Student: The target is a DUF2642 domain-containing protein from Bacillaceae: MTYSFLEEETIYNAMETNSSVSFYVFDHLALGETIITGKTIFIDYNNKHFRLVKDTTEEILYLPFSMISKITK

The starting antibody Fv is: VH: QVQLVQSGAEVKKPGASVKVSCRASGYIDKYDQIHWVRQAPGQGLEWMGWSMLKSGVTNYTQKFQGRVTLTTDTSINTAYMELSRLRPDDTAVYYCARQYDDIPGPPYLDPWGQGTLVTVSS VL: QSVLTQPPSASGSPGQSVTISCTGTSNEIGDGYVVSWYQHHPGKAPKLMIYEDSKRPSGVPDRFSGSKSGNTASLTVSGLQAEDEADYYCNSYLVLNTFVFGGGTKLTVL

The two are predicted to dock like this:
Amino acid sequence: MTYSFLEEETIYNAMETNSSVSFYVFDHLALGETIITGKTIFIDYNNKHFRLVKDTTEEILYLPFSMISKITK
Amino acid sequence: QVQLVQSGAEVKKPGASVKVSCRASGYIDKYDQIHWVRQAPGQGLEWMGWSMLKSGVTNYTQKFQGRVTLTTDTSINTAYMELSRLRPDDTAVYYCARQYDDIPGPPYLDPWGQGTLVTVSS
Amino acid sequence: QSVLTQPPSASGSPGQSVTISCTGTSNEIGDGYVVSWYQHHPGKAPKLMIYEDSKRPSGVPDRFSGSKSGNTASLTVSGLQAEDEADYYCNSYLVLNTFVFGGGTKLTVL
Repeated sequence: MTYSFLEEETIYNAMETNSSVSFYVFDHLALGETIITGKTIFIDYNNKHFRLVKDTTEEILYLPFSMISKITK
Repeated sequence: QVQLVQSGAEVKKPGASVKVSCRASGYIDKYDQIHWVRQAPGQGLEWMGWSMLKSGVTNYTQKFQGRVTLTTDTSINTAYMELSRLRPDDTAVYYCARQYDDIPGPPYLDPWGQGTLVTVSS
Repeated sequence: QSVLTQPPSASGSPGQSVTISCTGTSNEIGDGYVVSWYQHHPGKAPKLMIYEDSKRPSGVPDRFSGSKSGNTASLTVSGLQAEDEADYYCNSYLVLNTFVFGGGTKLTVL
């Protein structure tokens, strides 16, 4: 099982429970990780992305599964 | 139907500041972001940053973080871009554009303002 | 500063097809990124022609089509008309609500 399948299932479960979780997102341009905490409101399976509302700013992000290195509660 | 209308052309001397306005007409969601993009003569489009129109949250490229200030006035649905310590190579047309976040679809920039020419001449 | 690579110019005769390429790194274009295309006539606001790699907004003719393969996105304009003469920019949505543009392609209709 690739990390993308594990990430999809974890993201789906967080969305179904309306849970605020922390995502470790690797920013390839900054060559570093950013931690983003929020609630998943939609999963775009066709593009392998999900929509995350940040807890701090309510900014909606469109994040690819492939850039998520770690998910914590 | 959202429309973005920008303030008029400006002529500035080096070292001055300019503040460009971008007024949104129509319904603006609390999640909507206004992006700023400029085009110098003979050059392509250069992304500068964005602000959230309702909350005032901002983000800039590192190139502009020391000189650009993005602000909003939610009472009149207007975003502002102020660029300080102007140089002749800041001469450009400055555009605002709305990031449309159609859920579930990916974001894109639509609509765009008509552009504001800022000329910096010594 | 990151810039997607486009040919600086392209040309075709009326009725022909032209394809404009847009190439980035795997961190700019590829499976984790979504591409849009903008048409820009000088003196006017840029206009969205393609979003989500291949979708057309309402009002954009179906002779404009987009595709993506590997780290390259493509805009194809078929049935060229004089009004298609413009600058064309690809654009990739990066994480954290940032965008990167291509250098632009000047399309000339001969």

Tutor: Every structure and shift in binding we discuss is a computational prediction, not an observation.

Student: Numbering sequentially along each chain, heavy (HC) and light (LC), consider HC Asp102Asn. The aspartate only grazes target Arg51. Does the change raise, lower, or preserve binding?

Tutor: It is predicted to preserve it. The asparagine has no lasting contact with the target, so the charge here probably matters little. The starting design remains the parent, our best so far.

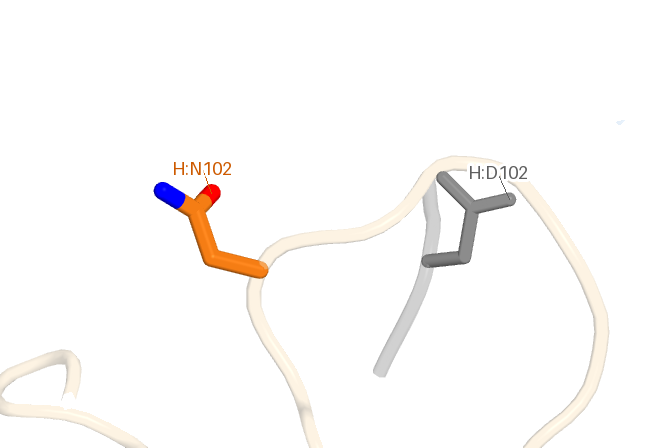
HC Asp102Asn, with the old binder overlaid on the new pose, old side chain gray and new orange; target residues, otherwise blue, are too distant to appear. Each close-up shows one of several predicted models, with close polar atoms joined by dashes; the text follows the consensus of the predictions, so the two can differ.

Student: HC Met52 rests against target Glu59. True or false: HC Met52His would outperform the parent.

Tutor: False, the two are expected to tie. Histidine also rests on Glu59, suggesting that either side chain fills this spot. HC Asp101 additionally reaches target Ile60, without evident benefit. Methionine stays.

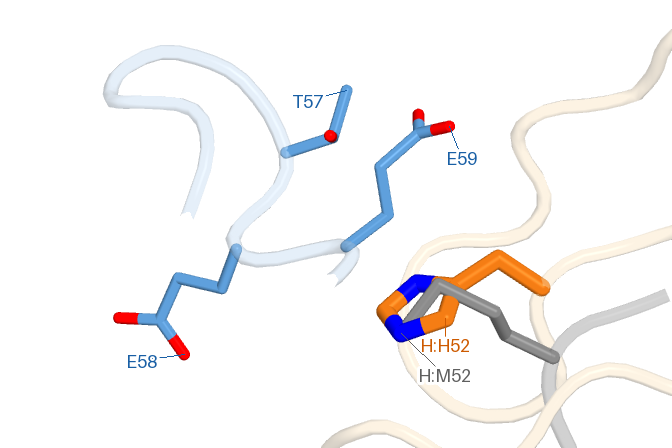
HC Met52His beside target Thr57, Glu58 and Glu59.

Student: The backbone of LC Gly32 hydrogen-bonds to target His49. Is the design a worse binder after LC Gly32Leu?

Tutor: No, predicted binding is about the same. Leucine gives up that bond and lies against target Pro64 and Met67, so the new nonpolar contact may just offset the loss. The parent stands.

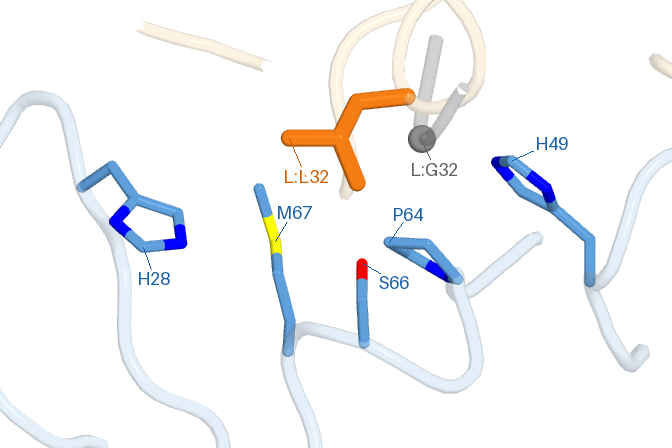
LC Gly32Leu with target His49, Pro64 and Met67.

Student: HC Gly105 makes a backbone hydrogen bond to target Arg51. Does HC Gly105Thr improve recognition?

Tutor: Yes, modelled recognition improves, and this becomes the parent. Threonine keeps the bond, while new backbone bonds link HC Pro104 to target Arg51 and LC Asn27 to target His28. LC Glu52 also escapes the like charge of target Asp44, though LC Tyr93 loses its bond to the backbone of target Tyr62. Replacing flexible glycine may steady the loop in a useful shape.

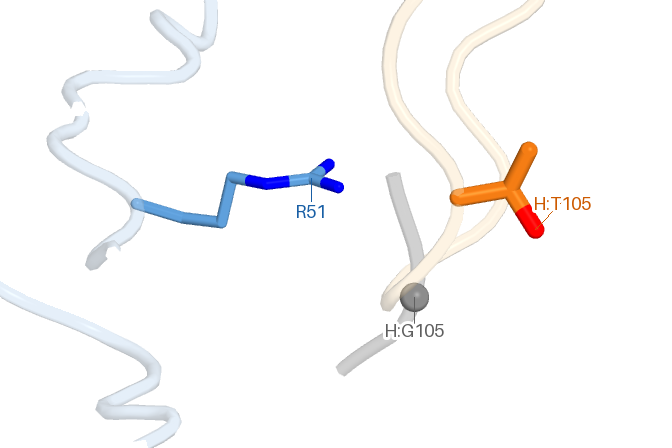
HC Gly105Thr next to target Arg51.

Student: Consider HC Pro106Tyr, where the proline lies against target Tyr62. Does it raise, lower, or preserve binding?

Tutor: It sharply lowers predicted binding. The tyrosine touches and hydrogen-bonds to target His49, and HC Asp101 bonds to target Tyr62, but HC Ile103 leaves target Arg51. Proline probably shapes this third heavy-chain loop in a way that extra bonds cannot replace, and it stays.

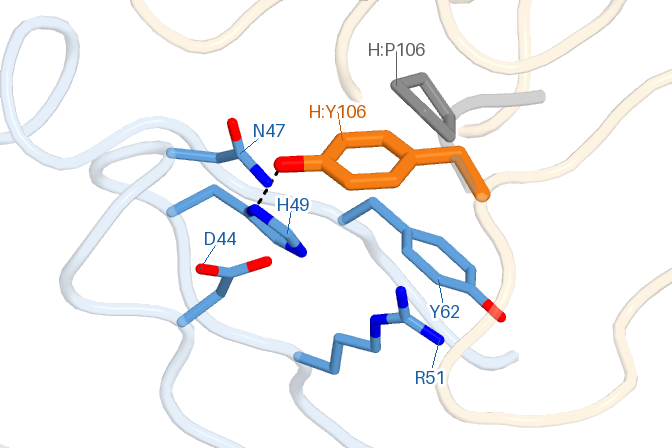
HC Pro106Tyr among target His49, Arg51 and Tyr62.

Student: HC Tyr31 leans on target Ile60. True or false: HC Tyr31Gln would outperform the parent.

Tutor: False, they tie in the predictions. Glutamine reaches Ile60 too, so this contact apparently needs no aromatic ring. The parent is unchanged.

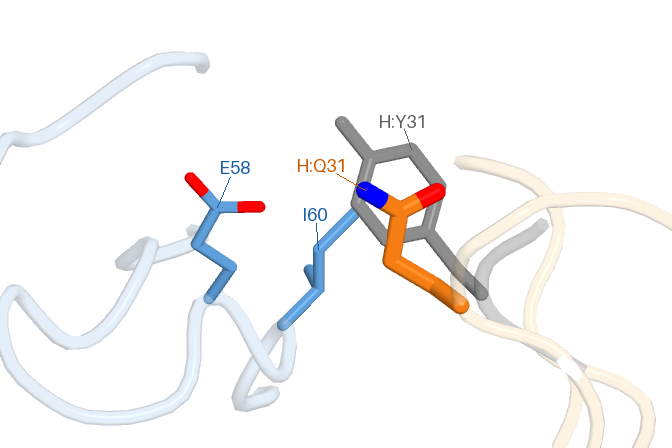
HC Tyr31Gln near target Glu58 and Ile60.

Student: HC Gln33 just brushes target Glu59. Is the design a worse binder after HC Gln33Asn?

Tutor: Yes, it is predicted to bind worse, so glutamine stays. The shorter asparagine makes no sustained target contact. Some contacts form elsewhere, but hydrogen bonds from HC Pro104 to target Arg51 and LC Asn97 to target Glu59 disappear. Glutamine's length may help position its neighbours.

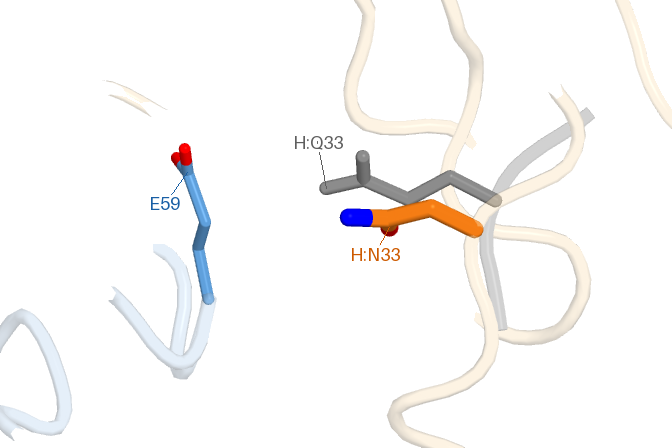
HC Gln33Asn with target Glu59.

Student: LC Asn97 hydrogen-bonds to target Glu59 and the backbone of target Ile60. Does LC Asn97Pro improve recognition?

Tutor: No, computed recognition worsens. Proline sits against target His28 and Leu29 instead, and LC Leu96 loses touch with target Ile36. Proline cannot donate hydrogen bonds and restricts the backbone, which likely unsettles this loop's fit along the target strand. We keep asparagine.

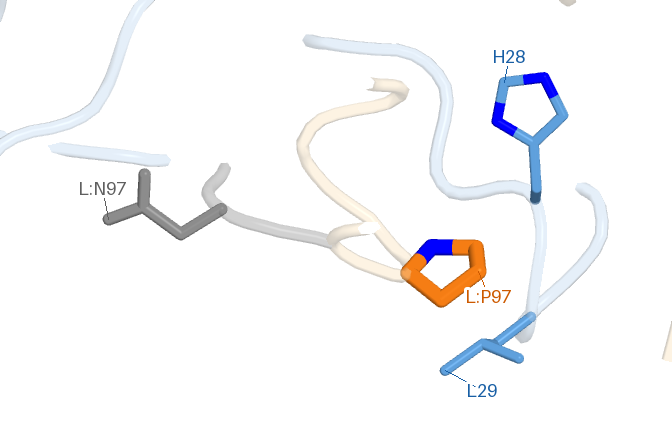
LC Asn97Pro by target His28 and Leu29, with the old binder overlaid on the new pose.

Student: Consider HC Pro107Glu, at another proline touching target Tyr62. Does binding rise, fall, or hold?

Tutor: It is expected to fall. Glutamate still meets Tyr62, but HC Pro106 no longer does, and light-chain contacts around target His28 rearrange. A flexible, charged residue probably supports the loop less well beside that aromatic ring. The change is dropped.

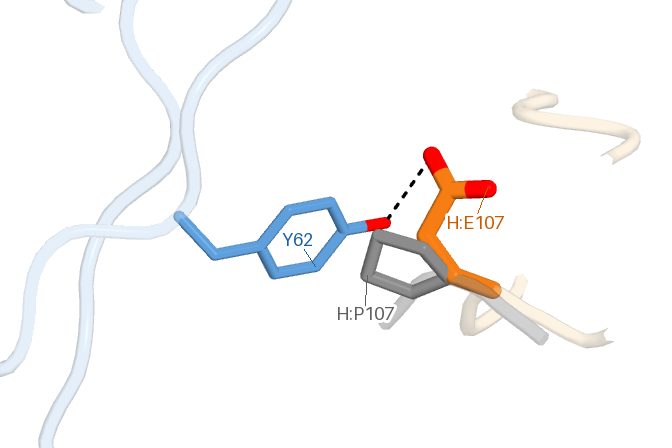
HC Pro107Glu by target Tyr62, with the old binder overlaid on the new pose.

Student: LC Leu94 contacts target His28. True or false: LC Leu94Tyr would outperform the parent.

Tutor: False, it is predicted to underperform. Tyrosine touches target His28, Leu29 and Met67 and bonds to the backbone of the first two. Yet HC Pro104 and HC Thr105 lose their backbone bonds to target Arg51. The larger ring may shift the whole binder, so local gains cost contacts farther away. Leucine stays.

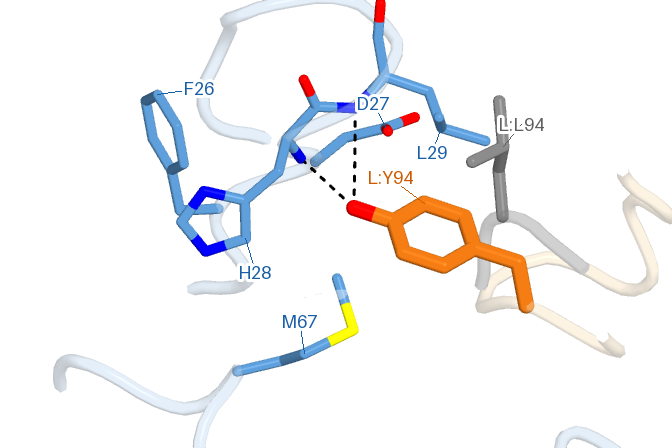
LC Leu94Tyr among target His28, Leu29 and Met67.

Student: LC Tyr33 rests on target Met67. Is the design a worse binder after LC Tyr33His?

Tutor: No, it is predicted to bind better and becomes the parent. Histidine covers both target Pro64 and Met67. LC Asn27, Val34 and Val95 gain contacts with target Met67, Tyr62 and Val25, respectively, although HC Pro104 loses its bond to target Arg51. A ring without tyrosine's projecting hydroxyl may settle more easily against this nonpolar patch.

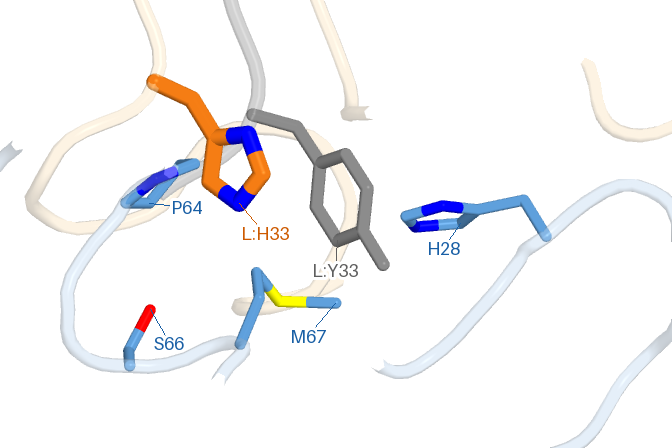
LC Tyr33His with target His28, Pro64, Ser66 and Met67.

Student: HC Val57 touches the target's Thr57. Does HC Val57Thr improve recognition?

Tutor: No, predicted recognition is unaffected. The new threonine has no persistent target contact, and LC Val34 slips off target Tyr62. Valine's contact seems to contribute little, but the parent stands.

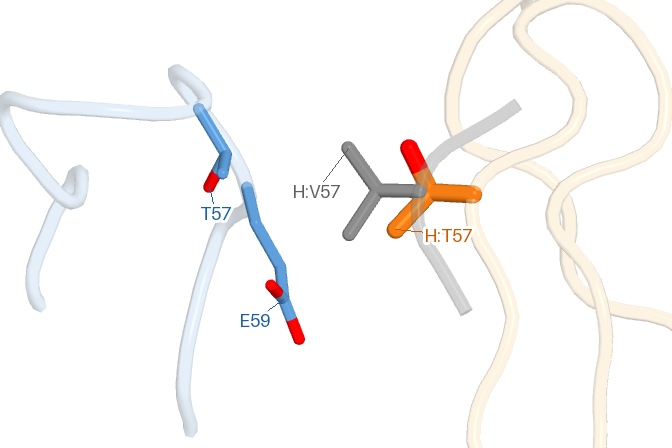
HC Val57Thr near target Thr57 and Glu59.

Student: Consider LC His33Phe, replacing the histidine against target Pro64 and Met67. Does it raise, lower, or preserve binding?

Tutor: It preserves modelled binding. Phenylalanine covers the same residues, though LC Asp31 loses a backbone bond to target Ser66 and LC Val34 leaves target Tyr62. The tie suggests that shedding tyrosine's hydroxyl matters more than gaining histidine's polarity. Histidine stays.

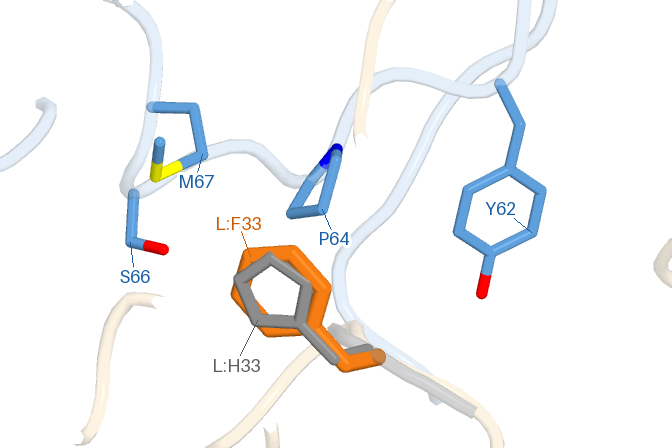
LC His33Phe with target Tyr62, Pro64, Ser66 and Met67.

Student: HC Pro104 lies against target Phe42. True or false: HC Pro104Leu would outperform the parent.

Tutor: False, a tie is predicted. Leucine keeps the Phe42 contact. HC Ile103 gains a backbone bond to target Arg51, while LC Asn97 loses its bond to target Ile60. Another nonpolar side chain apparently serves equally well, and we keep proline.

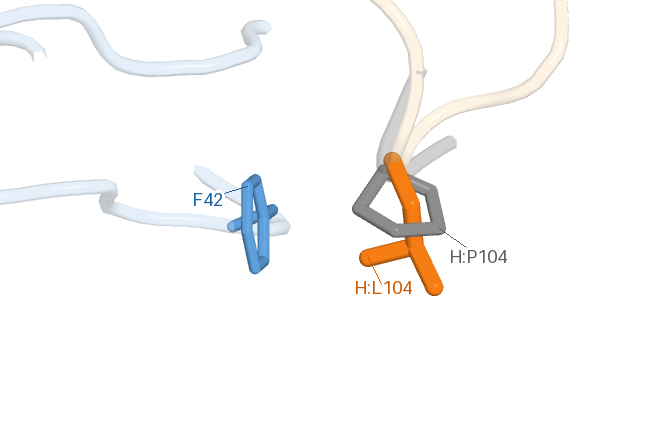
HC Pro104Leu beside target Phe42.

Student: LC Tyr93 sits against target Tyr62. Is the design a worse binder after LC Tyr93Met?

Tutor: No, it is computed to bind better, making it the parent. Methionine keeps that contact, HC Pro106 moves from target Tyr62 to His49, and HC Pro107 reaches target Arg51. However, LC Glu52 again approaches target Asp44, and LC Asn97 loses its bond to target Glu59. Flexible methionine may fit the target's ring better, but these mixed contacts do not clearly explain the gain.

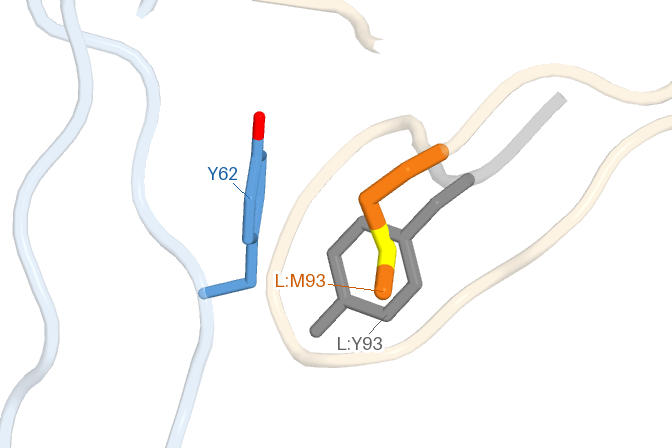
LC Tyr93Met next to target Tyr62.

Student: The backbone of LC Gly32 now bonds to target Tyr62. Does LC Gly32Asn improve recognition?

Tutor: No, predicted recognition worsens greatly, so glycine stays. Asparagine touches target Lys48 and Ser66 and hydrogen-bonds with His49 and Ser66. The Tyr62 bond goes, as do the links from LC Asp31 to target Ser66 and LC His33 to target Met67. Since leucine is tolerated in an earlier parent, size alone is an unlikely cause. Asparagine's polar bonds may pull the loop out of place, or this parent may depend more on glycine.

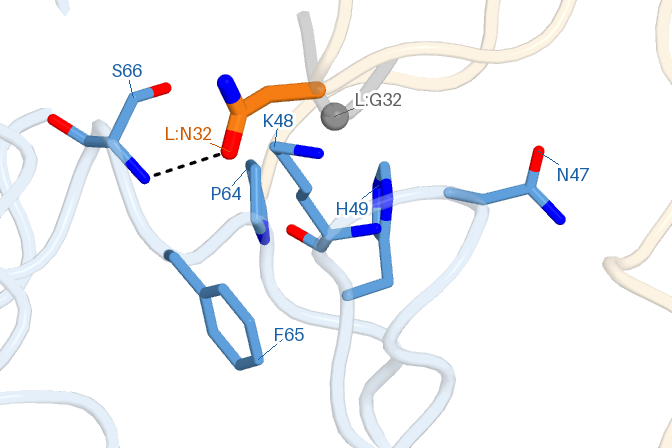
LC Gly32Asn among target Lys48, His49 and Ser66.

Student: Consider HC Pro104Phe, again at the proline touching target Phe42. Does binding rise, fall, or hold?

Tutor: It is expected to hold. Phenylalanine meets Phe42, and HC Ile103 gains a backbone bond to target Arg51 and contact with target Ile60. As with leucine, extra nonpolar bulk seems to add nothing, so proline remains.

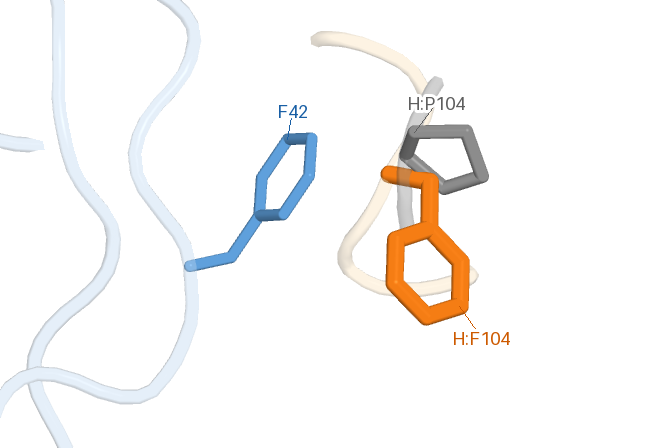
HC Pro104Phe beside target Phe42.

Student: Which design is best overall?

Tutor: HC Gly105Thr + LC Tyr33His + LC Tyr93Met, predicted to bind far better than the start: VH: QVQLVQSGAEVKKPGASVKVSCRASGYIDKYDQIHWVRQAPGQGLEWMGWSMLKSGVTNYTQKFQGRVTLTTDTSINTAYMELSRLRPDDTAVYYCARQYDDIPTPPYLDPWGQGTLVTVSS VL: QSVLTQPPSASGSPGQSVTISCTGTSNEIGDGHVVSWYQHHPGKAPKLMIYEDSKRPSGVPDRFSGSKSGNTASLTVSGLQAEDEADYYCNSMLVLNTFVFGGGTKLTVL

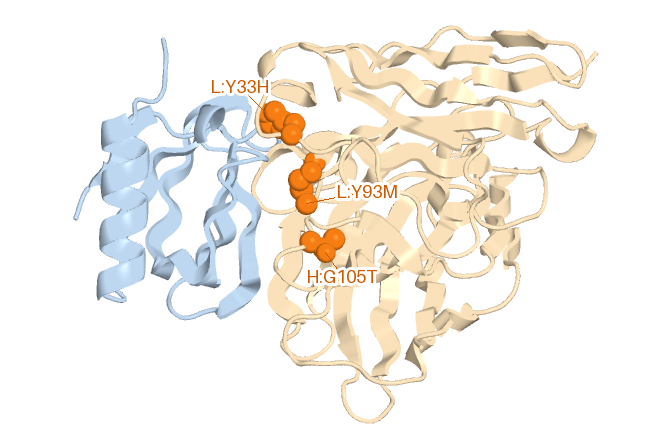
The final complex, with the target pale blue, the binder pale orange and side chains that differ from the start as orange spheres.

Student: What does this target want from a binder?

Tutor: The predictions favor close, largely nonpolar packing around target Tyr62, Pro64 and Met67. That means methionine at LC 93 and histidine or phenylalanine at LC 33, supported by LC Val34 and Val95. LC Gly32, Leu96 and Asn97 add hydrogen bonds to the target strand carrying Ile60 and Tyr62.

In the heavy chain, they favor threonine at 105 followed by prolines at 106 and 107. From this loop, HC Asp101 forms a salt bridge with target Arg51, while HC Ile103 and a nonpolar residue at HC 104 cover target Phe42. HC 31, 52, 57 and 102 tolerate the changes tried.

The predictions argue against replacing those two prolines with bulky or charged residues, shortening HC Gln33, or placing proline at LC 97, tyrosine at LC 94 or asparagine at LC 32. Several of these changes add local contacts yet weaken predicted binding, so favor side chains that fit without disturbing the rest of the interface.